# Changing a two-helix minibinder against a single-stranded DNA-binding protein

The target, a single-stranded DNA-binding protein from Bacillales: MNQVALVGRITKDPILRRISEGRMQTSIILAVNRNFKNQNGEVDTDFVLCTMWGKTAENTAKHCGKGSLIGVGGRIQSRTYEREDKSRVYVTEVIGEDIRFISTKERKNTNLYGEPAVTEQQQEESNAKQHFNLPEREKEGLPIF

The starting minibinder, 63 residues long: SELEYYQEMYLEFAEAGRDYYRELRASGEQSEASVSRNERNHQRRVANFRDFVEAMERAVRAQ

Predicted structure:
Amino acid sequence: MNQVALVGRITKDPILRRISEGRMQTSIILAVNRNFKNQNGEVDTDFVLCTMWGKTAENTAKHCGKGSLIGVGGRIQSRTYEREDKSRVYVTEVIGEDIRFISTKERKNTNLYGEPAVTEQQQEESNAKQHFNLPEREKEGLPIF
Amino acid sequence: SELEYYQEMYLEFAEAGRDYYRELRASGEQSEASVSRNERNHQRRVANFRDFVEAMERAVRAQ
Repeated sequence: MNQVALVGRITKDPILRRISEGRMQTSIILAVNRNFKNQNGEVDTDFVLCTMWGKTAENTAKHCGKGSLIGVGGRIQSRTYEREDKSRVYVTEVIGEDIRFISTKERKNTNLYGEPAVTEQQQEESNAKQHFNLPEREKEGLPIF
Repeated sequence: SELEYYQEMYLEFAEAGRDYYRELRASGEQSEASVSRNERNHQRRVANFRDFVEAMERAVRAQ
């Protein structure tokens, strides 16, 4: 059995992407508050990568902006690769199959699409845009845990 | 490609936490100690995600 249910807030206006054969895809980072308080009486937040496909992707991108409160029903998927030192590194994501729009917020950017509806340069430089948009001081590295 | 997808998701994951904690500090809703601890925990996850992307890049390049 593989079932996940989350309630959280969308952290950024979703981008709708058209991929192979006209399939639609969108991914979000969902901010999920824990259901308990920490030692300081405050609620901690987890950030969860969620991916949606097809009609679900279209509806999420179309009706939600940053700060929207949604419910996500789906499944968890884990990926792994080997580091240079032979240890393994894992990334886990939620595949959203059922989305409930609890309290939506208007998009700041009305452009739903990443590549087809964005400038011609971004279309031709898809790989390069990731390199140009890396967080500042990536060369200096982030803390390793 | 799959590599491009995870490179983009890594950037969004890092930005989401950075923007969230910046806004949380400005709001004053939580103590600085709590915000800083949660931010450090998120940065650990960001570093893990970066390692994942780098490991994927090496695997793709070795083919």

The binder's two helices lie across target strands that offer hydrophobic side chains (I29, F47, L49, Y81, V89, V91) alongside charged ones (R17, R79, E93). The binder's connecting loop and the start of helix 2 meet a target loop around E42 and D44, and the target's C-terminal tail makes further contacts. All structures and outcomes here come from prediction, and none has been measured.

Each mutant is made from, and compared with, the best design so far.

## R37→Y + N38→H + A59→L

How do three changes along helix 2 fare?

The mutant is a poorer predicted binder and is set aside. Y37 gives up arginine's salt bridge to target D44, while H38 keeps a hydrogen bond to D44 and L59 still rests on target Y81. The binder shifts, and its H42 leaves target F47. No single change can be blamed.

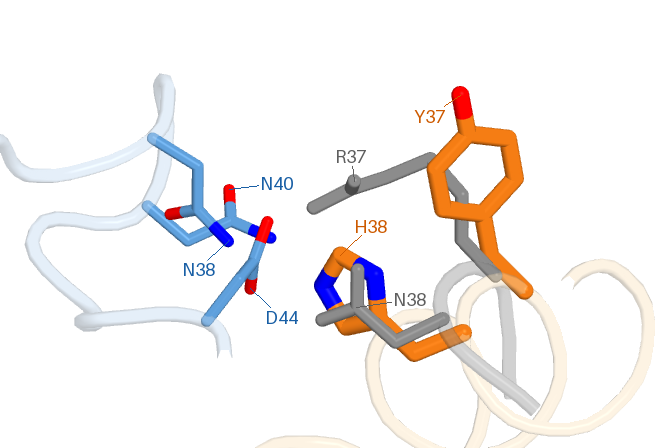
N38→H and R37→Y, with old side chains in gray, new ones in orange, and target N38, N40 and D44 in blue. In every panel, a dashed line is a polar contact in that particular model; some don't hold up in repeat predictions, and the text doesn't count them.

## E23→G

What follows from removing this helix 1 side chain?

Computed binding holds about level, and E23 stays. Glycine loses the salt bridge to target K66, which suggests that this pair contributes little.

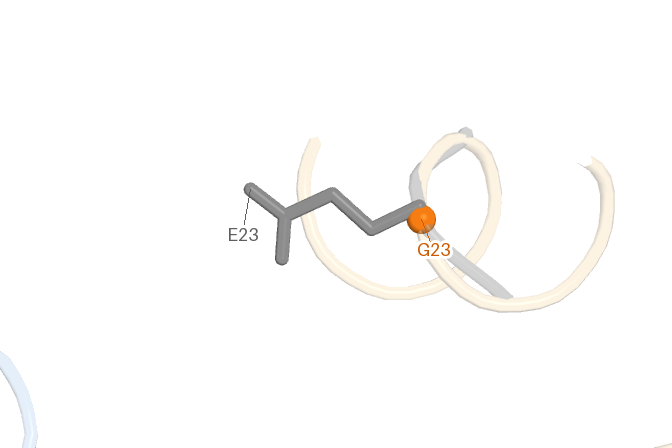
E23→G, with the old binder laid onto the new pose and no target residue near enough to draw.

## L11→S + A47→M

What if helix 1 gains a serine and helix 2 a methionine?

The calculation has no clear preference, so neither is kept. Position 11 loses its packing against target P135, and position 47 its faint touch on L142. These tail contacts appear dispensable.

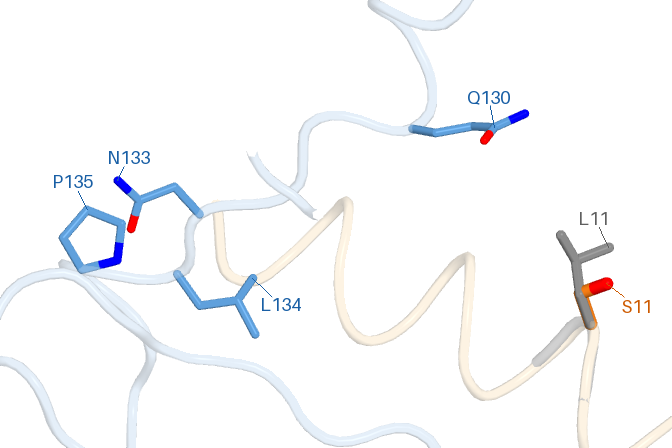
L11→S beside target Q130, N133, L134 and P135.

## A14→Y

What does a large aromatic do here in helix 1?

Computed binding goes up, and Y14 is carried forward. Alanine has no lasting contact, whereas tyrosine reaches target P143, and in the adjusted pose binder Q7 meets target F132. The ring probably gives the tail more nonpolar surface to settle against.

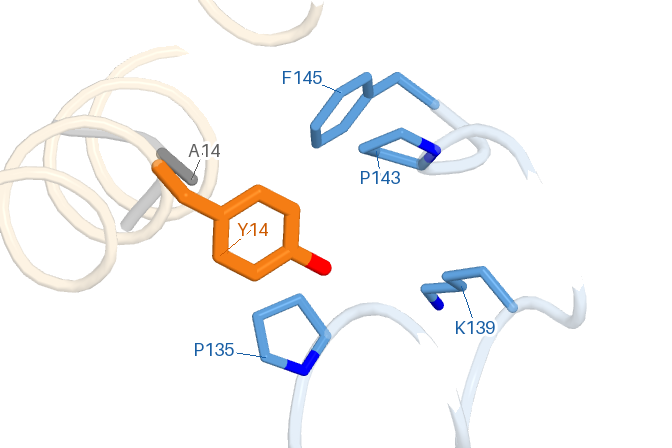
A14→Y among target P135, K139, P143 and F145.

## M9→T

How does threonine compare with methionine in helix 1?

It is predicted to diminish binding sharply, so M9 stays. Methionine spans target S27, I29 and L49, but threonine reaches only L49, and binder A16 parts from target T11. A short, β-branched side chain probably covers too little of the sheet, and it also suits a helix less well.

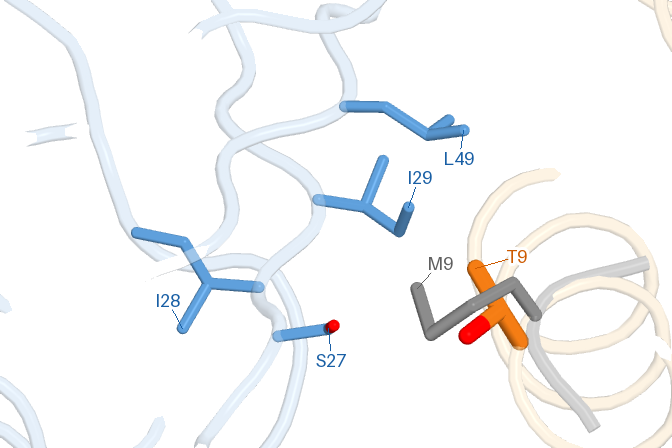
M9→T facing target S27, I28, I29 and L49.

## E39→F + F52→L + E54→N

What comes of replacing two glutamates and a phenylalanine in helix 2?

The mutant is strongly disfavored by the calculation and is dropped. Neither glutamate has a stable target partner, while F52 nestles among target R79, T80, Y81, V89 and V91. That makes F52→L the likeliest cause, but the changes come together and the mutant cannot be placed reliably.

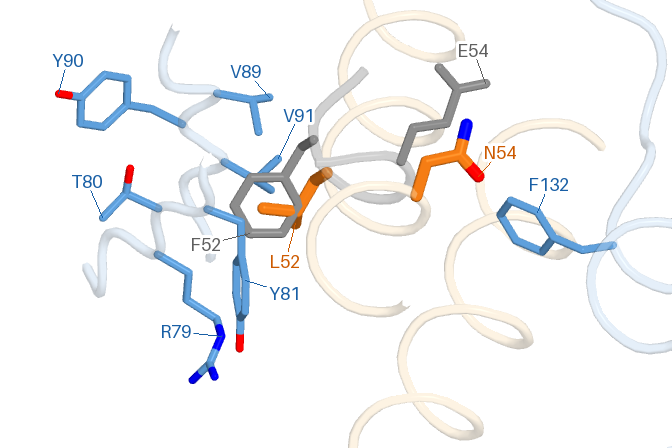
F52→L and E54→N, with target residues including R79, Y81, V89 and V91.

## S34→N + Q43→L

How is an asparagine and leucine pair in helix 2 received?

It yields a better predicted binder, and both changes are kept. Serine only leans on target E42, whereas N34 adds hydrogen bonds to target N38 and E42. L43 meets target L134 and P135, where glutamine has no steady partner, and binder R44 gains a salt bridge to target E138. Either change, or both, could be responsible.

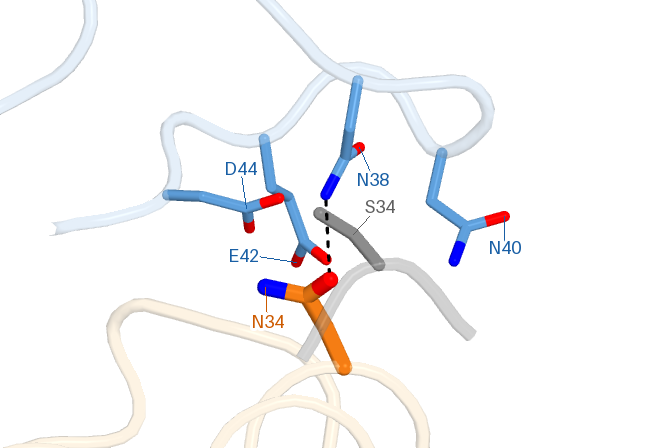
S34→N near target N38, N40, E42 and D44.

## G17→V

What happens when a glycine in helix 1 becomes valine?

Computed binding goes down, and G17 stays. Valine presses against target F47, which glycine only grazes, but the binder moves: its F13 leaves F47 for target L49, and its Y5 loses a hydrogen bond to target S27. The added bulk seems to displace useful neighbors.

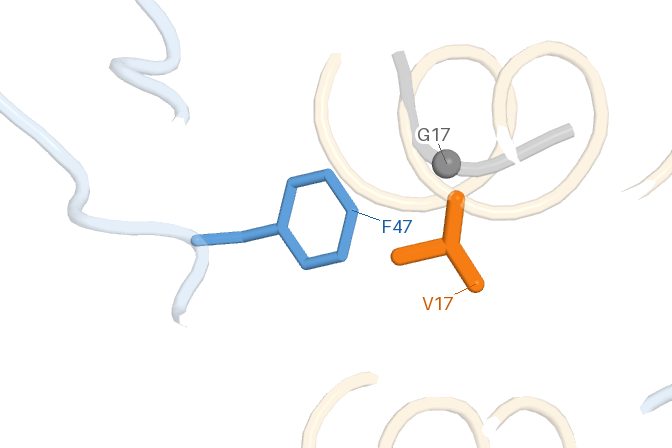
G17→V next to target F47.

## F49→K

What is the effect of lysine at this helix 2 position?

It is expected to reduce affinity greatly and is rejected. Phenylalanine lies against target V91, which lysine scarcely reaches, and binder Y5 loses its hydrogen bond to target E93 as the pose changes. A charge is probably costly on this hydrophobic patch.

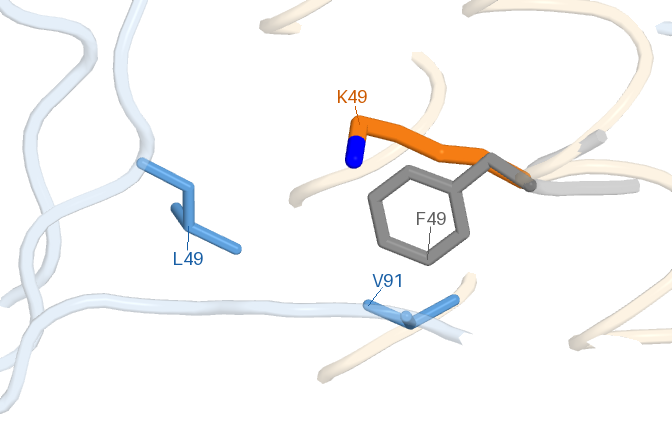
F49→K opposite target L49 and V91.

## R37→T

How does threonine fare in place of this helix 2 arginine?

Predicted binding is essentially unchanged, and R37 remains. The salt bridge to target D44 disappears, as do contacts with target F132. That bridge therefore looks optional, and its loss alone is unlikely to explain the earlier mutant containing R37→Y.

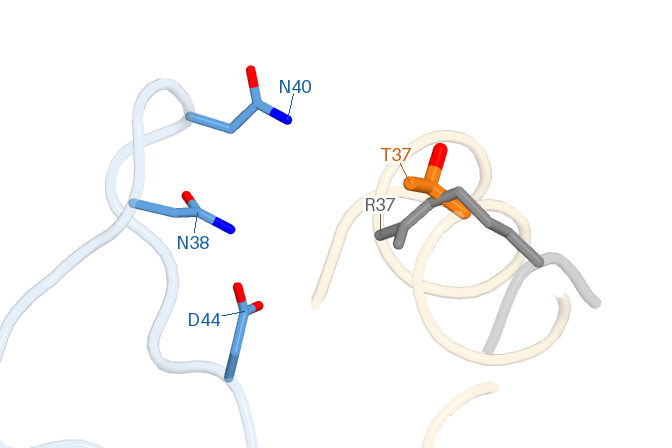
R37→T near target N38, N40 and D44.

## Y6→F + Y21→I + N48→E

What if two helix 1 tyrosines change along with a helix 2 asparagine?

The result is a far poorer predicted binder, and none is kept. F6 touches target R79 but lacks the hydroxyl that bonds to E93. I21 loses target F47, and E48 forfeits a hydrogen bond to the backbone of target Y90, merely brushing V89. The three losses cannot be weighed separately.

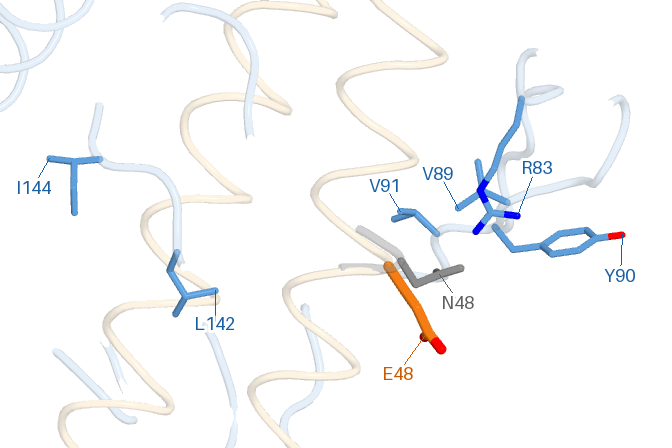
N48→E with target R83, V89, Y90, V91, L142 and I144.

## F52→I

How does a branched hydrophobe compare with this helix 2 ring?

Computed binding falls steeply, so F52 stays. No dependable pose emerges for the mutant, leaving its contacts unknown. Isoleucine presumably cannot match the broad fit of phenylalanine across the target strands bearing Y81 and V91.

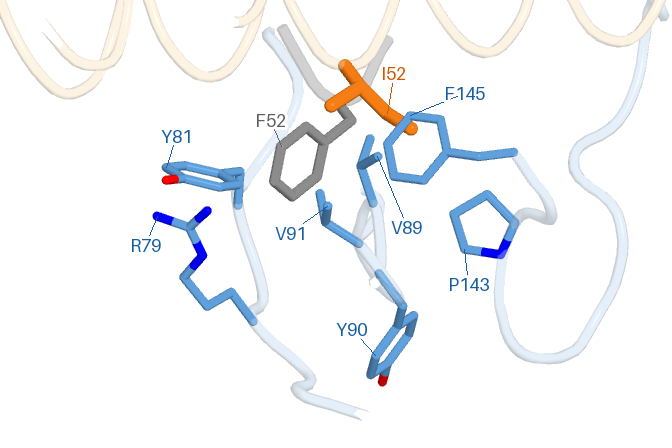
F52→I with target residues including R79, Y81, V89 and V91.

## E8→D + L11→E + N48→L

Where do two acidic substitutions in helix 1 and a leucine in helix 2 lead?

The calculation disfavors them, and they are discarded. D8 preserves the salt bridge to target R17, and E11 makes fuller contact with target F132. L48 trades the hydrogen bond to the target's Y90 backbone for wider packing along P143, I144 and F145. That trade may be unfavorable, though it is not tested alone.

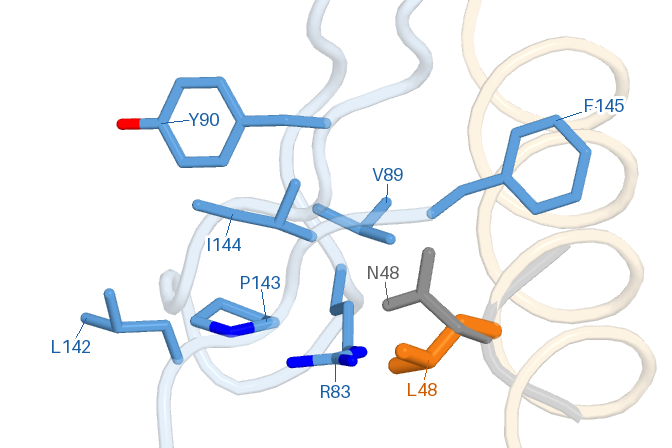
N48→L with target residues including Y90, P143, I144 and F145.

## N38→Q

What does one extra methylene do here in helix 2?

It is predicted to boost binding, and Q38 joins the best design so far. Asparagine hydrogen-bonds to target D44, while glutamine lies along D44 and bonds to the backbone of target T45. The longer reach apparently outweighs the loss of some tail contacts and of binder E12's salt bridge to target R17.

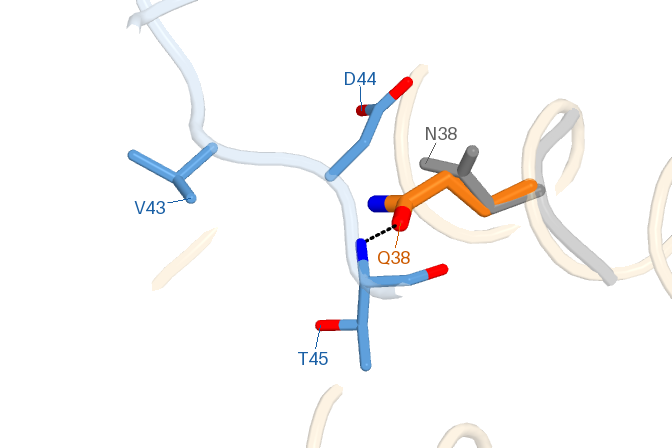
N38→Q alongside target V43, D44 and T45.

## M9→R

How does arginine fare at position 9 of helix 1?

Computed binding barely moves, and the change is not adopted here. Like methionine, arginine covers target S27 and L49, although it brings a positive charge near target R17. Set beside threonine, this suggests that length matters more than neutrality.

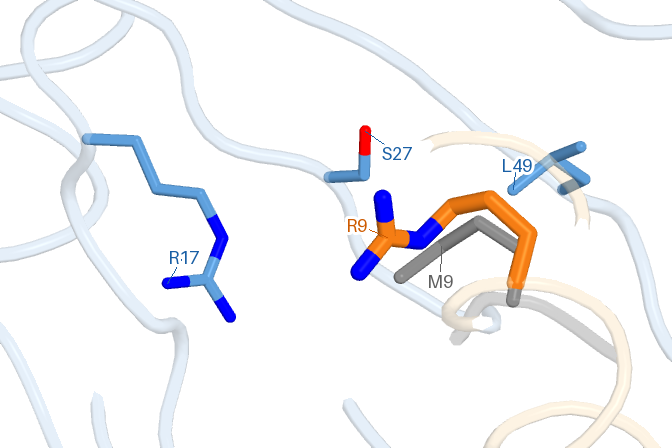
M9→R facing target R17, S27 and L49.

## Y6→Q

What if this helix 1 tyrosine gives way to another hydrogen-bonding residue?

Glutamine is expected to reduce affinity severely, so Y6 stays. Tyrosine rests against target R79 and hydrogen-bonds to both R79 and E93, whereas glutamine only skims R79. The rigid ring probably supplies packing while holding the hydroxyl in place.

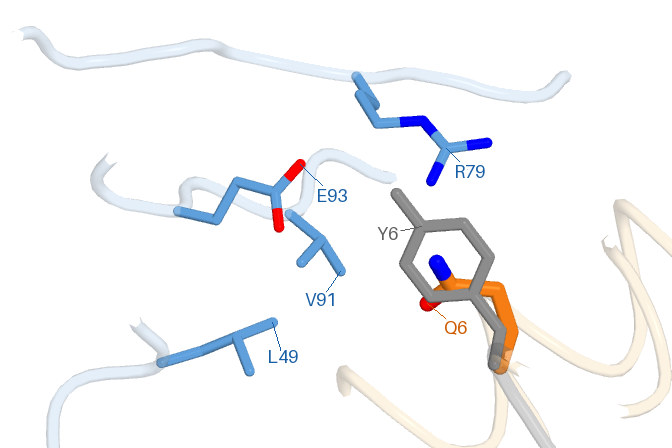
Y6→Q with target L49, R79, V91 and E93.

## M9→R + Y20→F + V35→I

What happens when arginine comes with a conservative change in each helix?

This mutant is favored by the calculation, and all three changes carry forward. R9 again covers target S27 and L49. F20 gives up a hydrogen bond to target T45 but adds A31 to its packing against T45 and F47. Position 35 has no stable contact before or after, while binder L43 gains target L142. Since R9 alone is neutral, a better nonpolar fit at F20 is plausible, but unproven.

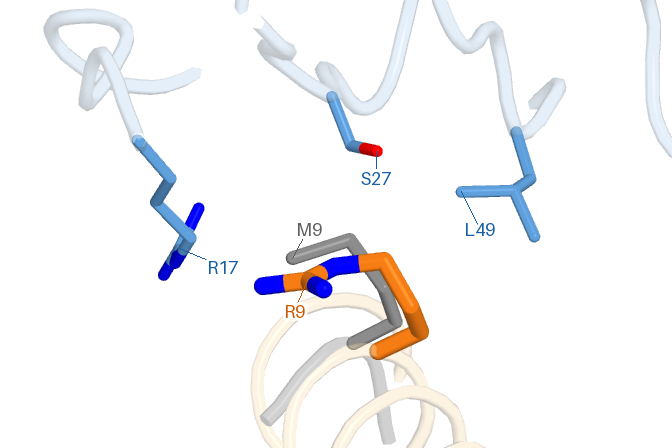
M9→R beside target R17, S27 and L49.

## F52→L

What does leucine do on its own at position 52?

It makes a much poorer predicted binder, and F52 is retained. Leucine keeps target Y81 and V91 but loses R79, T80 and V89. The binder shifts, breaking hydrogen bonds from its Y5 to target E93 and its N48 to target Y90. Hydrophobicity without the ring's shape appears insufficient.

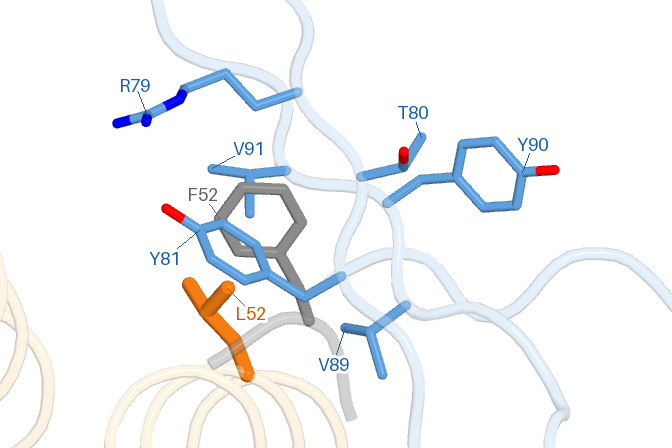
F52→L among target R79, T80, Y81, V89, Y90 and V91.

## The resulting design

The best design overall: SELEYYQERYLEFYEAGRDFYRELRASGEQSEANISRQERNHLRRVANFRDFVEAMERAVRAQ

It carries M9→R + A14→Y + Y20→F + S34→N + V35→I + N38→Q + Q43→L and is a far better predicted binder than the start, with a confidently modelled interface.

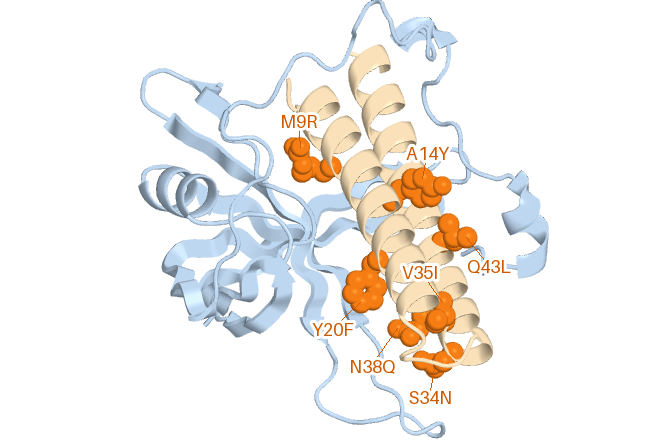
The final complex, with the target pale blue, the binder pale orange and side chains that differ from the start as orange spheres.

## What this target wants from a binder

The predictions favor large side chains against the target's strands. On the binder, that means phenylalanine at 52 against target Y81 and V91, phenylalanine at 49 against V91, and tyrosine at 6 bonding to target E93. Position 9 needs length to cover target S27 and L49, with methionine and arginine both serving.

Around this core, the calculation favors glutamine at 38, reaching the target's T45 backbone, and tyrosine at 14, facing the tail, although its partners there vary between poses. Binder N34, L43 and F20 are favored within combinations. N48 seems worth keeping, since both mutants that replace it fare worse, albeit alongside other changes.

The predictions argue against leucine or isoleucine at 52, lysine at 49, glutamine at 6, threonine at 9 and valine's bulk at 17. The salt bridges from binder E23 and R37 can each be lost at little computed cost, so close fit on the sheet and well-placed hydrogen bonds appear to deserve priority.